Client: How does a minibinder grip a mostly helical surface where nonpolar side chains lie among acidic and basic ones? The target is an IS66 family transposase from Gemmataceae, possibly just one domain.

Target sequence: MTTIGVLNLTRRYWQCRCGTEGAYAADAVIGLDQRVSKVVQKHACRLAADVSFAKSREHLREMLGVSLAPETVRALVEAHGRAMSTFQPNDEATAKTFRRAEGEVELAVDAGKVNTREQGWKDLKIAVIPKREAGLPVAPDRWQEDRLPKATAVVSFAMIAASKVFRKTWDPSLRRLGVAELSRVQALGDGASWIWKSTAHVLPNCTETLDIYHAGARVSACTQKVFGEGTPEATASFERGRTLLLREGWAGVCKWVGELLAVESVEERARRQNATEKLLGYFAKHTKRLNYRDQLASGRAIGSGAVEGQAKTLGLRLKTRGARWLKKNVRPMASLVCVRNSVQWQAYWSLAA

Starting binder: MTNEEIVDILYQEYVKYVGKKIDDEKEAREILSIIAEIVNIGLPLEDAISFAQIILKLFAKGMMSAEELKEELRRFARSMYEEKKQ

Consultant: It has to cover nonpolar surface while leaving charged groups either water or a partner. The structures here are computed, and every effect on binding is a prediction model's judgment of the interface, with nothing measured.

Client: What does p.Phe51Leu do in binder helix 3?

Consultant: It scores far below the starting design. Binder Phe51 rests against target Cys254, and with leucine no reliable pose emerges. The smaller side chain may fill that spot less well than this version of the binder needs.

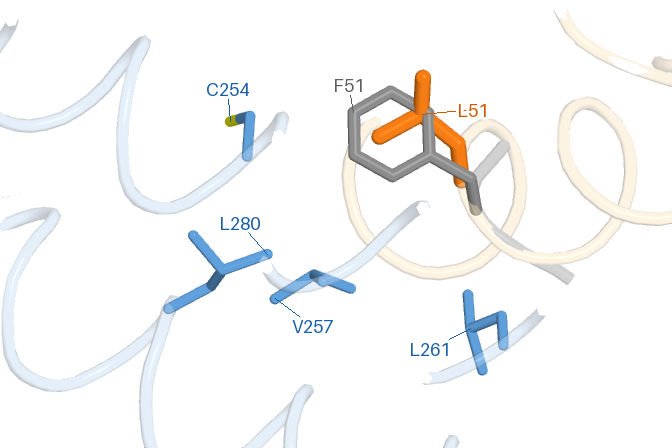
The p.Phe51Leu variant is overlaid on the earlier pose near target Cys254, Val257 and Leu261, with the old side chain gray, the new orange and target residues blue. Only one of the repeated predictions is pictured each time, with dashes for its possible hydrogen bonds; the description keeps to bonds found in a majority of the models.

Client: And p.Leu58Glu in helix 3 with p.Ser79Gly in helix 4?

Consultant: The pair is predicted to diminish binding sharply. Binder Leu58 skims target Trp250, Leu280, Gly281 and Ala284, while Ser79 hydrogen-bonds to target Glu248. The variant's placement is uncertain. A charge in nonpolar surroundings could hurt, as could a helix-loosening glycine, but this step cannot separate them.

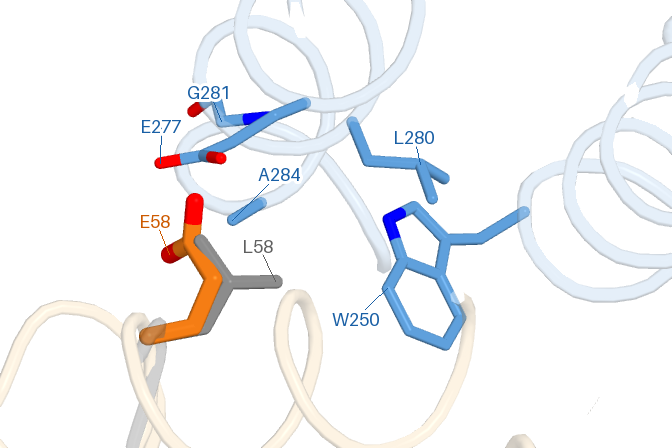
Overlaid on the earlier pose, p.Leu58Glu appears near target Trp250, Leu280 and Ala284.

Client: How about p.Leu69Tyr in helix 4?

Consultant: That scores far below the start. Binder Leu69 only grazes target Trp250. Tyrosine may be too bulky there, though without a dependable pose that remains a guess.

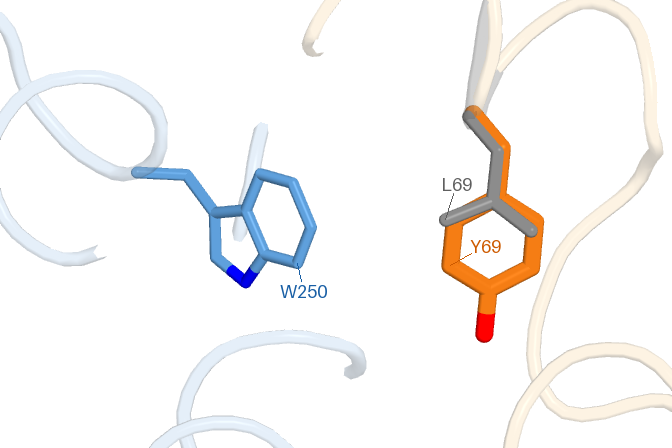
The p.Leu69Tyr variant is superimposed on the earlier pose beside target Trp250.

Client: What about p.Phe76Ser, also in helix 4?

Consultant: It is predicted to diminish binding greatly. Binder Phe76 lies against target Cys254 and Lys255, and the serine variant cannot be placed with confidence. The starting design seems to depend on the ring's nonpolar bulk.

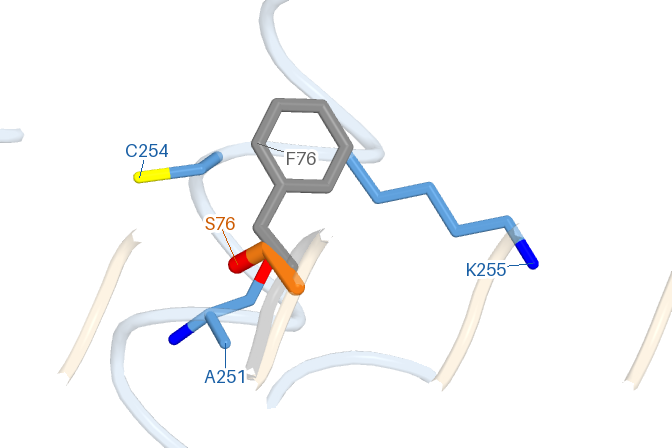
On the earlier pose, p.Phe76Ser is shown with target Ala251, Cys254 and Lys255.

Client: What follows from p.Glu46Asn in helix 3 with p.Arg75Lys in helix 4?

Consultant: This step scores far above the start and becomes the parent sequence for the next mutations. Binder Asn46, like the glutamate, just brushes target Arg269. Lys75 settles against target Ala251, which arginine hardly reaches. Binder Leu58 now meets target Trp250, and binder Glu72 hydrogen-bonds to the backbone of target Ala251. That suggests closer seating, though neither mutation can take the credit alone.

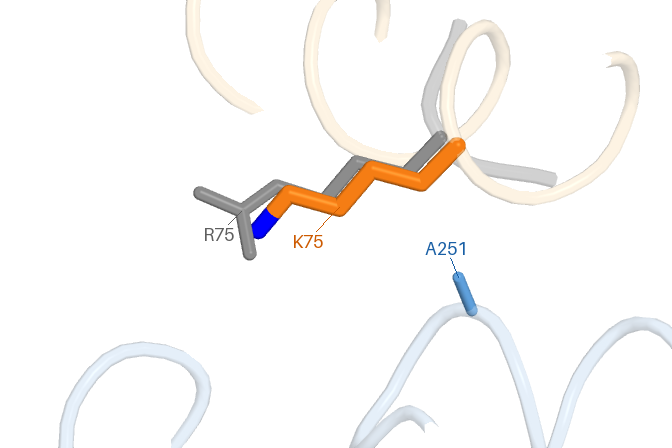
The p.Arg75Lys mutation is shown beside target Ala251.

Client: How does p.Glu83Asn in helix 4 fare?

Consultant: It scores far below the parent sequence. Binder Glu83 forms salt bridges with target Arg240 and Lys255. Neutral asparagine cannot supply that charge pairing, which may be why no convincing complex results.

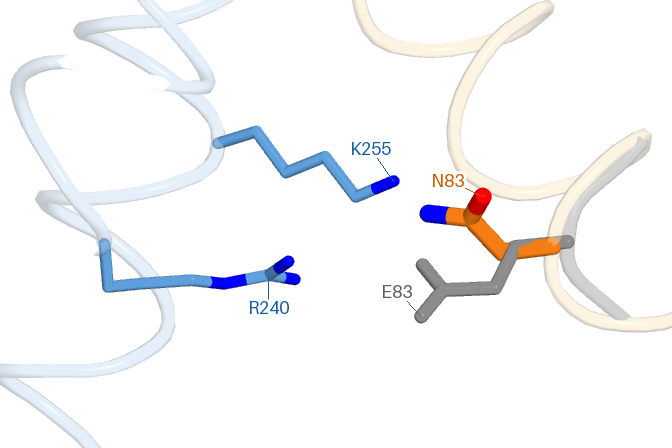
Laid over the earlier pose, p.Glu83Asn appears with target Arg240 and Lys255.

Client: And p.Phe76Glu?

Consultant: Here it is predicted to diminish binding severely. A carboxylate replaces the ring covering target Cys254 and Lys255, and the pose becomes unreliable. This parent sequence apparently still needs nonpolar contact there.

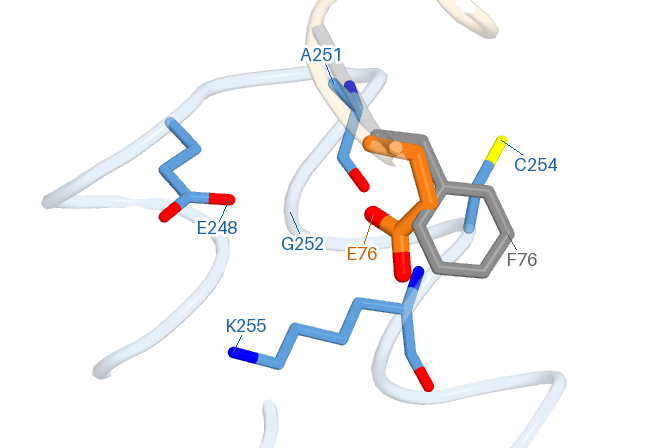
The p.Phe76Glu variant is overlaid on the earlier pose near target Glu248, Cys254 and Lys255.

Client: What does p.Leu43Lys do in the loop before helix 3?

Consultant: It scores about level, so the parent sequence stays. Either side chain only skims target Gly258, perhaps leaving little to lose. Binder Asp47 loses contact with target Leu261, and binder Glu83 its bridge to target Arg240, without evident cost.

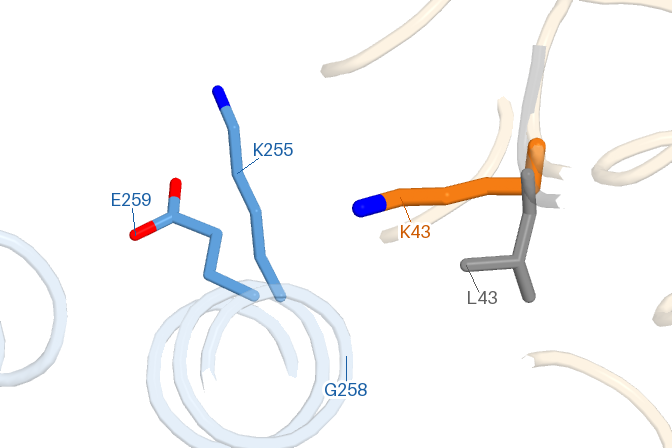
The p.Leu43Lys mutation is shown near target Lys255, Gly258 and Glu259.

Client: Suppose p.Phe51Leu comes with p.Phe76Leu?

Consultant: Predicted binding is essentially unchanged, and neither is kept. Binder Leu51 trades the ring's firm contact with target Cys254 for light touches on Cys254, Val257 and Leu261. Leu76 keeps target Lys255 but loses Cys254, and binder Asp47, Ser50 and Ser79 also shed contacts. None of this explains why Leu51 is now tolerated; both the parent sequence and position 76 differ from the earlier step.

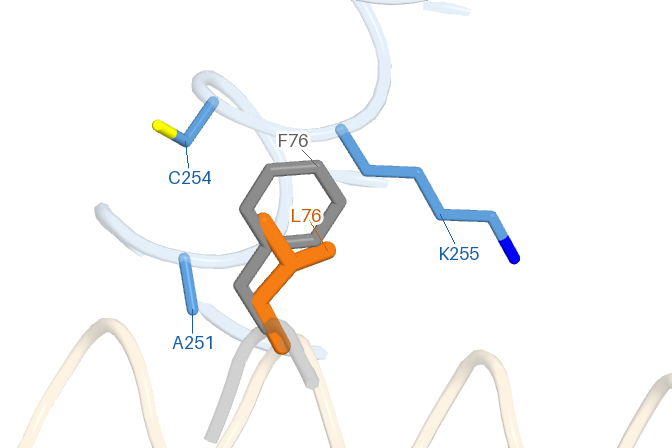
The p.Phe76Leu mutation appears with target Ala251, Cys254 and Lys255.

Client: What about p.Asp47Ala in helix 3?

Consultant: It is predicted to boost binding and joins the parent sequence. Alanine gives up aspartate's salt bridge to target Arg269 but still nestles against target Leu261 and Ala262. Binder Pro44 gains contact with Ala262, and binder Asn46 with Arg269. A small, helix-friendly methyl group plausibly suits this nonpolar patch better than a charge.

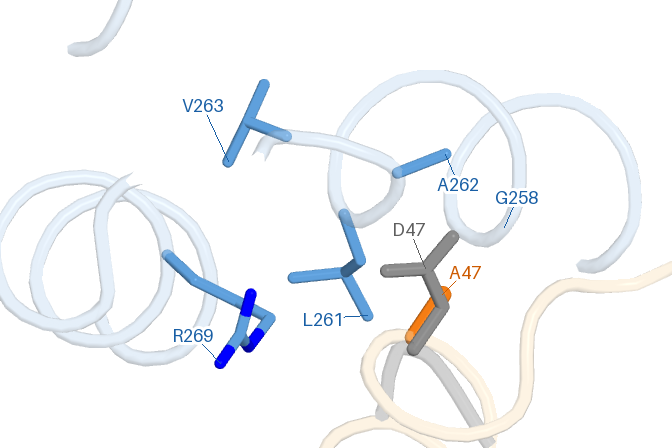
The p.Asp47Ala mutation is shown among target Leu261, Ala262 and Arg269.

Client: And p.Leu43Gly together with p.Phe76Ser?

Consultant: They score on a par with the parent sequence and are not retained. Gly43 loses leucine's contact with target Gly258, and binder Pro44 leaves target Ala262. In place of the ring's packing, Ser76 touches target Ala251 and hydrogen-bonds to the backbone of Ala251 and Lys255. Binder Phe51, Met63 and Glu68 add contacts. These may compensate, or the newer parent sequence may simply be more forgiving.

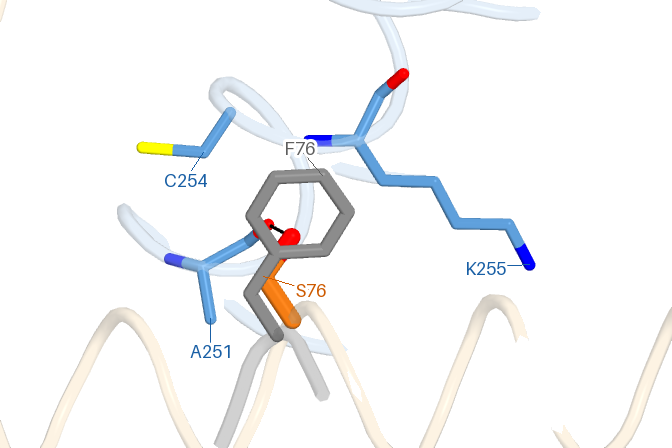
The p.Phe76Ser mutation is drawn beside target Ala251, Cys254 and Lys255.

Client: How does p.Met64Leu do, in the loop between helices 3 and 4?

Consultant: Its score hardly differs, and methionine stays. Both side chains lean on target Trp250, Ala284 and Thr287, so leucine appears to do the same job.

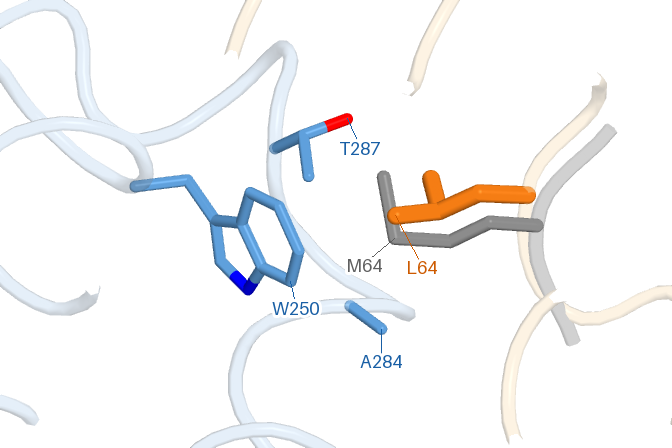
The p.Met64Leu mutation appears with target Trp250, Ala284 and Thr287.

Client: What does p.Phe76Glu do on this parent sequence?

Consultant: It scores about the same and is not carried forward. Glutamate lies against target Cys254 and Lys255, as the ring does. Binder Glu68 gains a hydrogen bond to target Thr287, while binder Ser79 loses its bond to target Glu248. Only Ala47 distinguishes this from the earlier Glu76 variant, suggesting that a better fit elsewhere eases the demands on position 76.

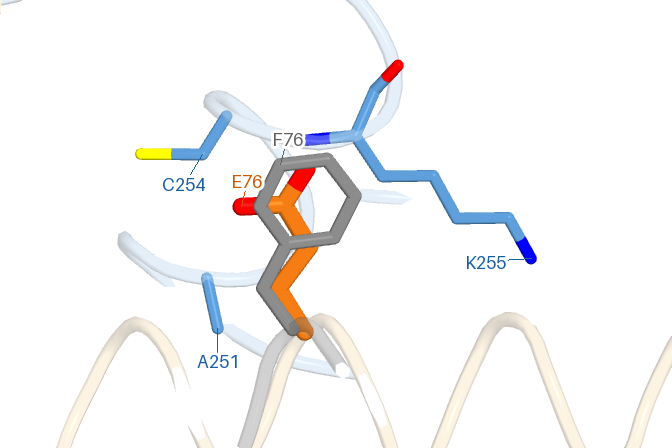
The p.Phe76Glu mutation is shown with target Ala251, Cys254 and Lys255.

Client: And the loop mutation p.Met63His?

Consultant: Predicted binding holds steady, and the parent sequence stands. Binder Met63 rests on target Gly281 and Lys285, whereas histidine merely grazes target Ala284. A new hydrogen bond from binder Glu68 to target Thr287 may offset the loss.

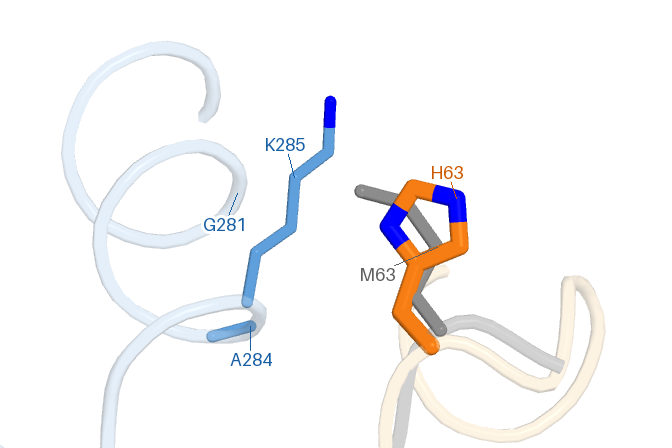
The p.Met63His mutation is drawn near target Gly281, Ala284 and Lys285.

Client: What about p.Met64Lys?

Consultant: It roughly matches the parent sequence and is left out. Like methionine, lysine lies along target Trp250 and Ala284, presumably using its hydrocarbon stem. It also hydrogen-bonds to target Thr287 and the Ala284 backbone. Binder Glu72 gains contact with Thr287, while binder Ile55 parts from Trp250.

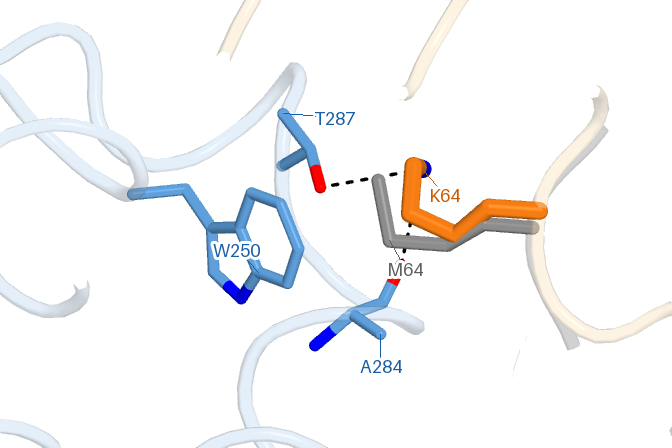
The p.Met64Lys mutation is shown beside target Trp250, Ala284 and Thr287.

Client: Which design ranks highest overall?

Consultant: The one carrying p.Glu46Asn, p.Asp47Ala and p.Arg75Lys. It scores far above the start, with a confidently predicted interface.

Final binder: MTNEEIVDILYQEYVKYVGKKIDDEKEAREILSIIAEIVNIGLPLNAAISFAQIILKLFAKGMMSAEELKEELRKFARSMYEEKKQ

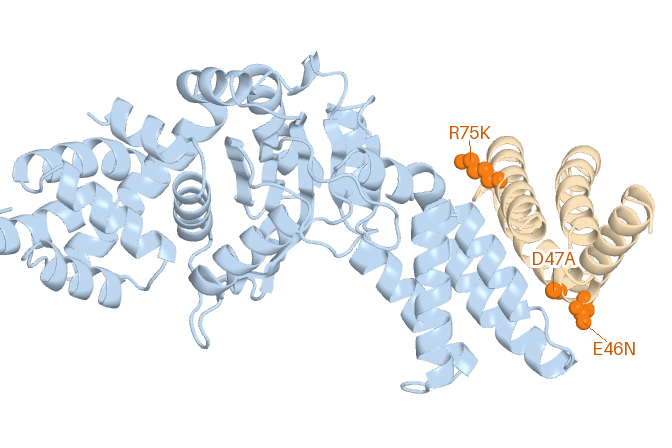
The whole final complex shows the target in pale blue and the binder in pale orange, with side chains that differ from the start as orange spheres.

Client: So what does this target want from a binder?

Consultant: The predictions favor a nonpolar center, with binder Phe51 on target Cys254, Ile54 on target Leu280, and Ile55, Leu58, Met64 and Leu69 around target Trp250. They prefer alanine to aspartate at binder position 47, and favor Asn46 and Lys75 as a pair. Polar partners surround that center: binder Ser50 and Gln53 meet target Gln273, Lys57 meets target Glu277, and acidic Glu83 meets target Arg240 and Lys255.

They argue against asparagine at binder position 83, tyrosine at 69, and Glu58 combined with Gly79. Loop positions 43, 63 and 64 accept the substitutions tried. Phenylalanine is the safest predicted choice at 51 and 76, where replacements are tolerated only in designs already improved elsewhere.